# Side-chain changes in a minibinder against a bacterial DUF86 protein

An arginine projects from one helix of the target, a bacterial DUF86 domain-containing protein, placing a positive charge beside a largely nonpolar patch. Its long side chain offers both a hydrocarbon stem to pack against and a charged tip to pair with acids.

Target sequence: MQPDPRKYLWDALRAAGFLRQFAAGKTFAEYQGDVLLRSAVERQFEIVGEALSQLAKSHANMAAHVPELPRIVAFRNILIHGYANVDDAPVWQVLTDKLPQLETAVRTLLADSPGDPESIDMKATPEEAGS

Starting minibinder, 93 residues: SEEEASRRIFQLYLAFVAAMIVGRLDRAKSVLRSAAIVAPGASEEMRQAIARALREDSKSEPEFGRFANAFIEVAENPNAVSPEEFGRKVDLL

Computed backbone of the complex, before any changes:
Amino acid sequence: MQPDPRKYLWDALRAAGFLRQFAAGKTFAEYQGDVLLRSAVERQFEIVGEALSQLAKSHANMAAHVPELPRIVAFRNILIHGYANVDDAPVWQVLTDKLPQLETAVRTLLADSPGDPESIDMKATPEEAGS
Amino acid sequence: SEEEASRRIFQLYLAFVAAMIVGRLDRAKSVLRSAAIVAPGASEEMRQAIARALREDSKSEPEFGRFANAFIEVAENPNAVSPEEFGRKVDLL
């Protein structure tokens, strides 16, 4: 009955992948000048933070292996308050300086937590089919 | 203005959290010093919201807790110490 932690890890990894894709080839100046890009990045950080928050609530020992998880959750909480003028430099800093480490940590936890094939049918539907 | 100071301390809170995420403790200390200057002008509601969030975040993390407690001190009691006195405390973190 306990939720499978791989759902949360997969949700976080997928959102981190979008973040890497959105930032690829961009400079800070380009990020600052592109309101759609900033909005997309902020949204994906909100998704990462929510997934990690759920992991911490249900699987605290596993969540402890994600570096800076409580700060990433706090970061998400700041972003969702949306005071309209969230500074872009701190967001860019986390995106460029922490995202690779976060992806690595999540991948490692997924690899160390193979699913029970017979009990797990919780794969996210989003494009999981390899379209 | 109180509205402007409240927005500024919120942005400093964001910058603080980001600096801690990436391990830029020098930047976190700089942000703490700026928070001491801005906090007296910010609304009580914003200051208390930041302090509550930092307490929840720092529950089981001693190193982050030392930095977070400094921010909490400034947010909850912005006039308790001068910025210069607070800066010396920050130097010792």

In the starting complex, this arginine, R71, formed salt bridges with binder residues D57 and E61. The binder's first helix lay across target residues F75, I78, P90 and V94 and reached the target loop around Y83 and D87. Each mutation was made on the best design so far and compared with it. All structures and changes in binding described here were computed, and none was measured.

## Round 1: S6D

Binder residue S6, early in the first helix, had no lasting contact with the target. Replacing it with aspartate was disfavored by the calculation, and serine stayed. D6 made no steady contact either, so the contacts leave the result unexplained.

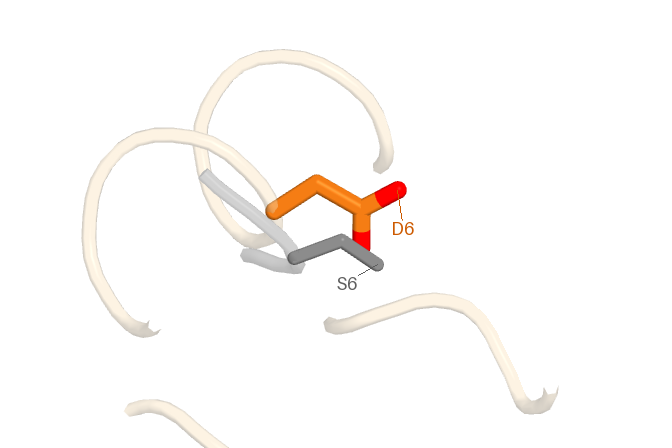
S6D, with no target residue near enough to draw; close-ups show the old side chain in gray, the new one in orange and target residues in blue. In every panel, a dashed line is a polar contact in that particular model; some don't hold up in repeat predictions, and the text doesn't count them.

## Round 2: V22L

Toward the other end of that helix, V22 rested against target residues Q93, V94 and D97. With leucine in its place, predicted binding was stronger, and V22L was carried forward.

Leucine met the same partners, but contacts appeared elsewhere: binder L14 reached target D87, binder V17 reached target A74, and the backbone of binder M20 hydrogen-bonded to R71. The extra carbon may have let the helix settle more snugly along the site.

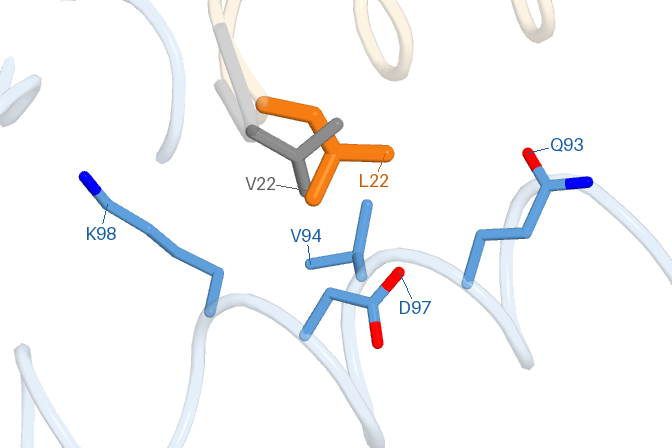
V22L beside target residues Q93, V94, D97 and K98.

## Round 3: A18L

The small A18 of the binder's first helix, which sat against target P90, was enlarged to leucine. The calculation strongly disfavored the mutation, and it was dropped. The variant could not be placed reliably on the target. A likely reason is that the helix passes too close to P90 to accommodate much more than a methyl group.

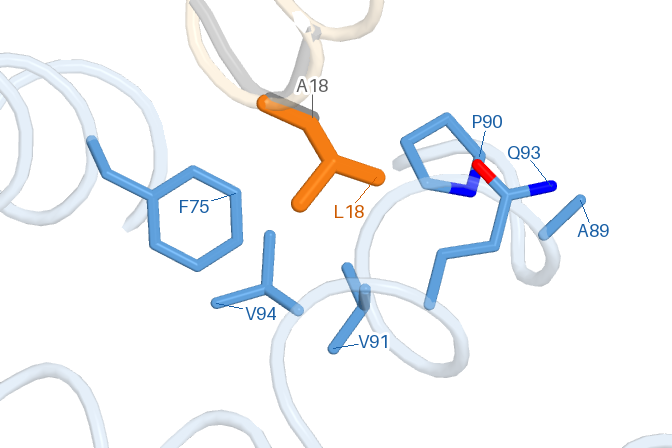
A18L overlaid on the earlier design's pose, near target residues including F75, P90 and V94.

## Round 4: M20E

Glutamate replaced M20, a first-helix residue that lay along target R71 and hydrogen-bonded to it through the backbone. Predicted binding was much weaker, so methionine was retained.

E20 still touched R71 and formed a salt bridge with it, but the backbone bond was gone. Also lost were the bridge from binder E63 to R71, the hydrogen bond from binder D57 to target N77, and the contact of binder L14 with target D87. The added acid may have competed for an arginine that already had partners.

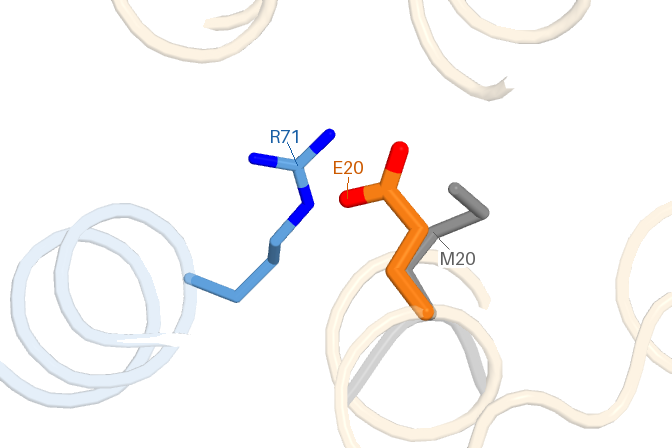
M20E next to target R71.

## Round 5: R27Y

R27, in the binder's second helix, had no persistent partner on the target and was changed to tyrosine. This was expected to reduce affinity sharply and was not kept. No dependable bound arrangement emerged. The contacts do not say why, although an effect on the binder's own fold or charge is possible.

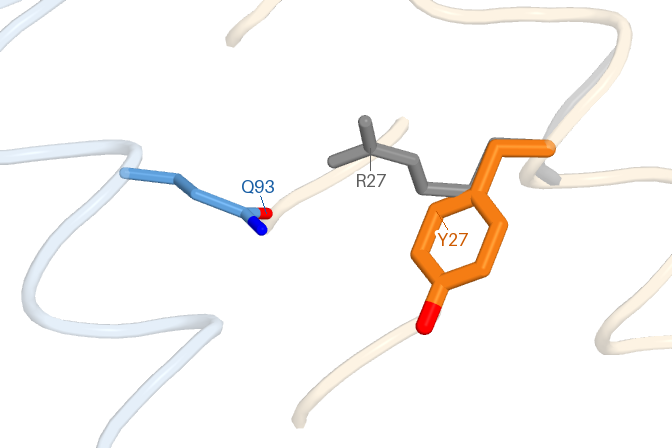
R27Y superimposed on the earlier design's pose, with target Q93.

## Round 6: E63A

Binder E63, in the fourth helix, formed a salt bridge with target R71. Trimming it to alanine was heavily disfavored by the calculation, and glutamate remained. The binder's position on the target became uncertain, suggesting that this charge pair helped to anchor it.

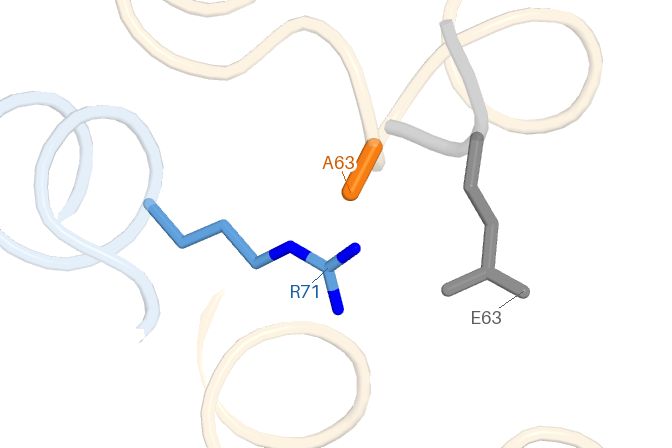
E63A placed on the earlier design's pose, with target R71.

## Round 7: A15G

A15, which only grazed target P90 from the binder's first helix, became glycine. Predicted binding fell steeply, and the mutation was discarded. The variant had no well-defined placement on the target. Because the original contact was so light, the cost may lie in glycine's flexibility, which tends to destabilize helices.

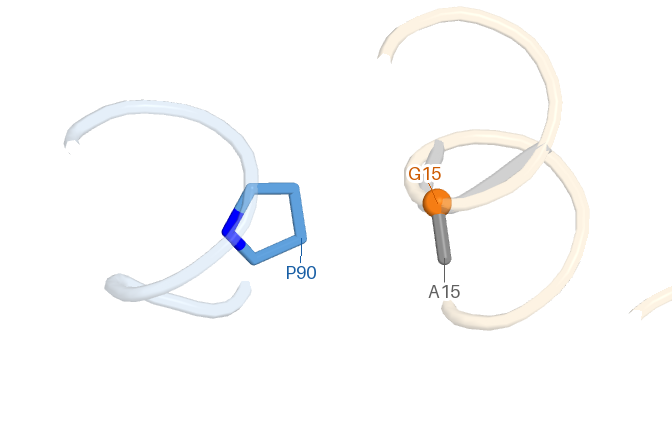
A15G overlaid on the earlier design's pose, with target P90.

## Round 8: L14I

In the middle of the first helix, binder L14 nestled among target F75, I78, V86, D87 and P90. Exchanging it for its isomer isoleucine was expected to reduce affinity, so leucine stayed.

I14 kept I78, V86 and P90 but lost F75 and D87, and binder Q11 parted from V86. Isoleucine branches nearer the backbone, and that shape probably spanned the patch less well despite being similarly hydrophobic.

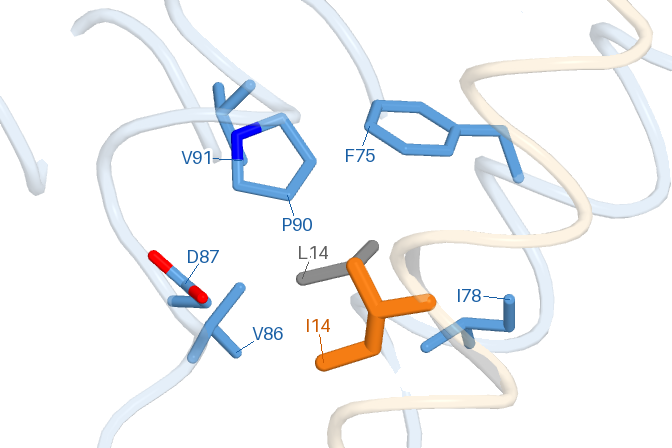
L14I among target residues F75, I78, V86, D87, P90 and V91.

## Round 9: F64D

The ring of F64, in the binder's fourth helix, covered target P70, R71 and A74. Aspartate at this position gave weaker predicted binding and was not adopted.

D64 made a salt bridge with R71 but no longer reached P70 or A74. The binder also lost its hydrogen bonds from M20 to R71 and from D57 to N77, along with the contact from L14 to D87. As with M20E, a new charge pair apparently could not replace nonpolar packing around the arginine.

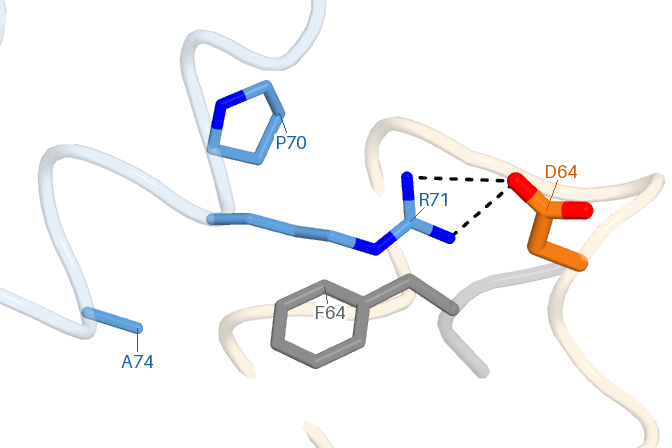
F64D facing target residues P70, R71 and A74.

## Round 10: Q11N

From the first helix, binder Q11 hydrogen-bonded to the backbone of target N85 and D87 and leaned on V86 and D87. It was shortened by one methylene to asparagine. The calculation favored this change, and Q11N joined V22L in the best design so far.

N11 preserved the backbone bonds and the packing against D87, though not against V86. Binder R7 now touched target N85, while binder L14 lost D87. The shorter amide may hold the same loop with less flexibility to give up, but the contacts alone do not establish this.

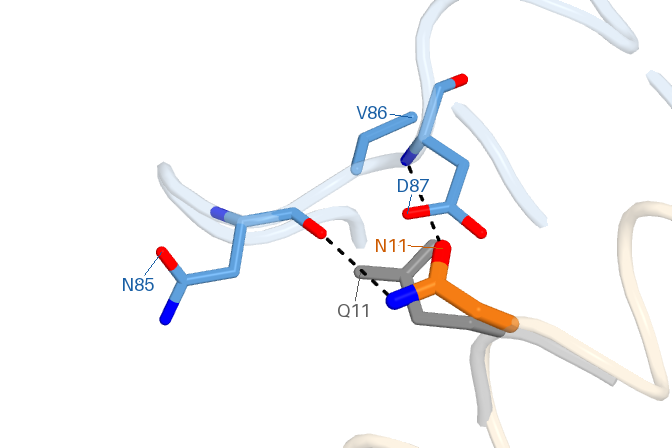
Q11N beside target residues N85, V86 and D87.

## Round 11: E61Y

Tyrosine was substituted for E61, a binder loop residue that formed a salt bridge with target R71. A large reduction in affinity was predicted, and glutamate was kept.

Y61 lay against target P70 and made no bridge. Binder F64 lost its own contact with P70, while binder L22 gained one with target V94. Removing the charge probably did much of the damage, as with E63A, although the new ring may also have displaced F64.

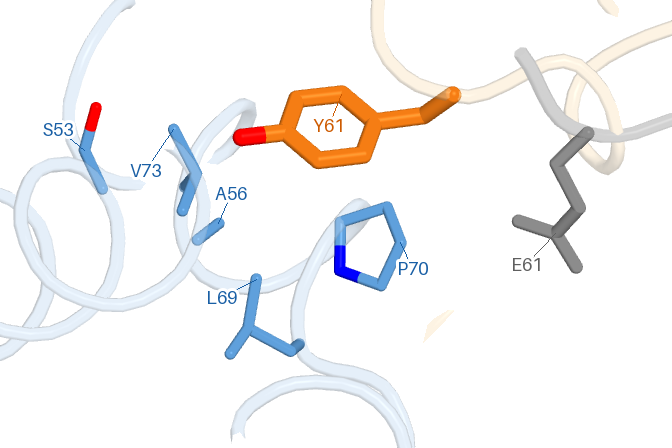
E61Y with the old binder laid onto the new pose, near target residues including L69, P70 and V73.

## Round 12: F10R

F10, in the binder's first helix, contacted target I78, G82 and Y83. When it was changed to arginine, predicted binding weakened, and the mutation was set aside.

R10 retained I78 and Y83 and hydrogen-bonded to the backbone of target A84. Contacts shifted further along the binder helix: Y13 gained packing and a hydrogen bond to the backbone of target A74, V17 traded target I78 for R71, and L22 lost target K98. The long, charged side chain may have nudged the helix into a poorer fit.

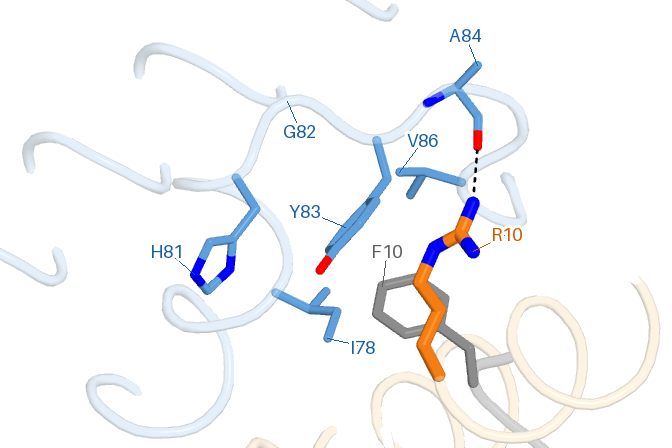
F10R with target residues including I78, G82, Y83 and A84.

## Round 13: F10H

The same phenylalanine, against target I78, G82 and Y83, was next replaced by histidine. Predicted binding was essentially unchanged, and F10 remained. H10 touched only Y83, which suggests that the full set of phenylalanine contacts was not essential.

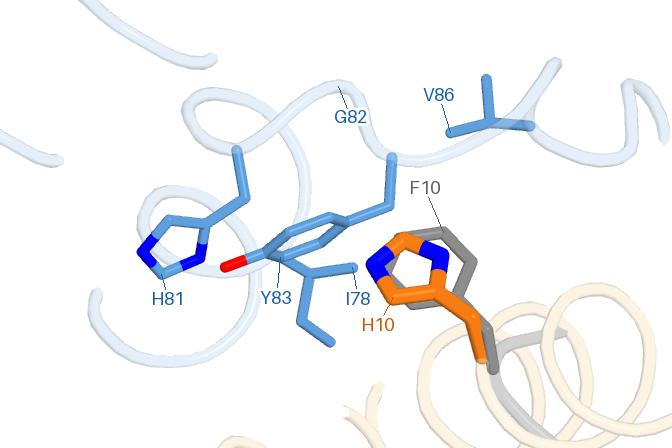
F10H near target residues I78, H81, G82, Y83 and V86.

## Round 14: L22R

Binder L22, which by now lay against target Q93, D97 and K98, was mutated to arginine. The variant was strongly disfavored by the calculation, so leucine was preserved.

R22 hydrogen-bonded to Q93, formed a salt bridge with D97 and packed against both as well as V94. These interactions may not have repaid the cost of stripping water from a charged group, and target K98 could have repelled it.

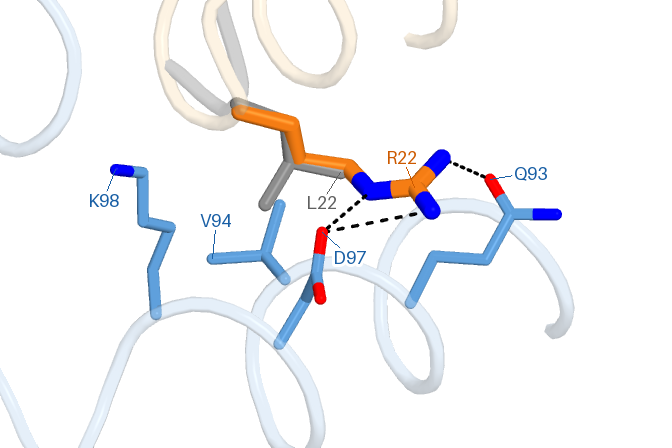
L22R alongside target residues Q93, V94, D97 and K98.

## Round 15: F10Y

Tyrosine added a hydroxyl to the binder's F10 ring, which lay on target I78, G82 and Y83. The calculation showed no clear preference, leaving the best design so far as it was.

Y10 hydrogen-bonded to the backbone of I78 and contacted I78, H81 and Y83, while binder N11 picked up target V86. The new bond may simply have replaced one with water, for little net gain.

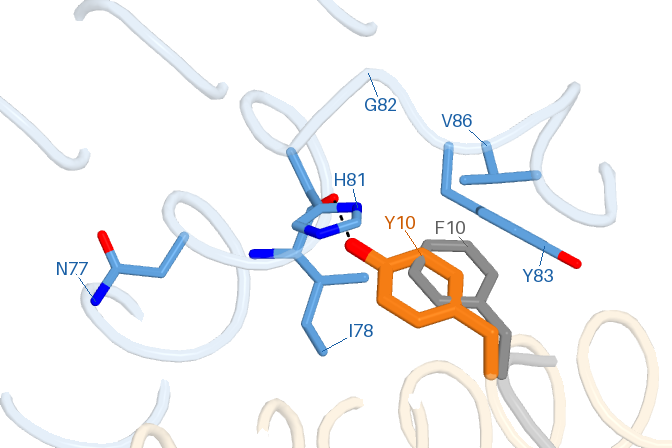
F10Y with target residues including I78, H81, Y83 and V86.

## Round 16: F10M

Flexible methionine took the place of binder F10 and its ring contacts with target I78, G82 and Y83. Expected affinity was about the same, and phenylalanine was again retained. M10 touched only G82. Taken with the other variants here, this implies tolerance for sizeable neutral side chains, aromatic or not.

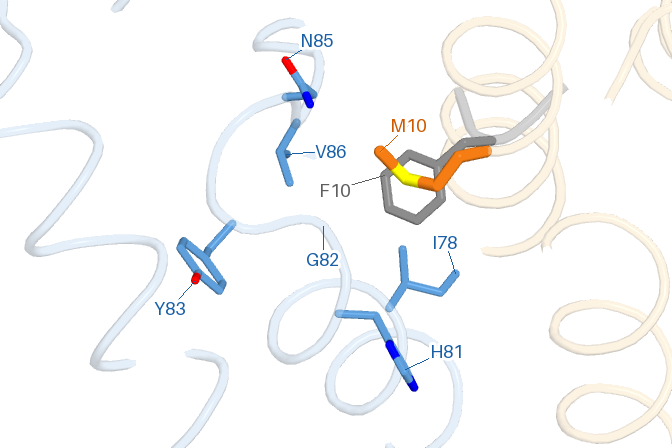
F10M near target residues including I78, G82 and Y83.

## The resulting design and what the target asks of a binder

The best design overall carried Q11N and V22L, and its predicted binding was much stronger than that of the starting design, with a confidently modelled interface.

Final sequence: SEEEASRRIFNLYLAFVAAMILGRLDRAKSVLRSAAIVAPGASEEMRQAIARALREDSKSEPEFGRFANAFIEVAENPNAVSPEEFGRKVDLL

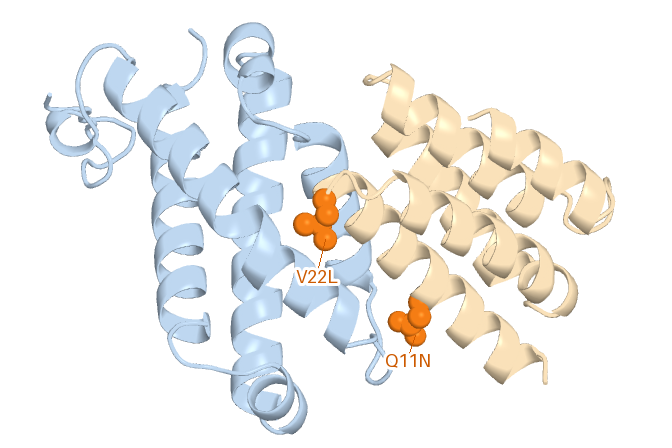
The whole final complex, with the target in pale blue, the binder in pale orange and the Q11N and V22L side chains as orange spheres.

The predictions favor a binder whose first helix lays a nonpolar face, built around L14, V17, A18 and I21, across target F75, I78, P90 and V94. Shape matters along this face. Leucine is preferred to isoleucine at position 14, and to valine or arginine at 22. Alanine is preferred to the bulkier leucine at 18 and to glycine at 15. At the target loop, the short amide of binder N11 suits the backbone of N85 and D87, while binder position 10 accepts phenylalanine, histidine, tyrosine or methionine more readily than arginine.

Around target R71, the predictions favor acids at binder positions 61 and 63 together with nonpolar side chains at 20 and 64. They argue against removing those acids, and against trading packing at 20, 22 or 64 for a new salt bridge. They also favor keeping binder S6 and R27 over the replacements tried, even though neither residue steadily touched the target.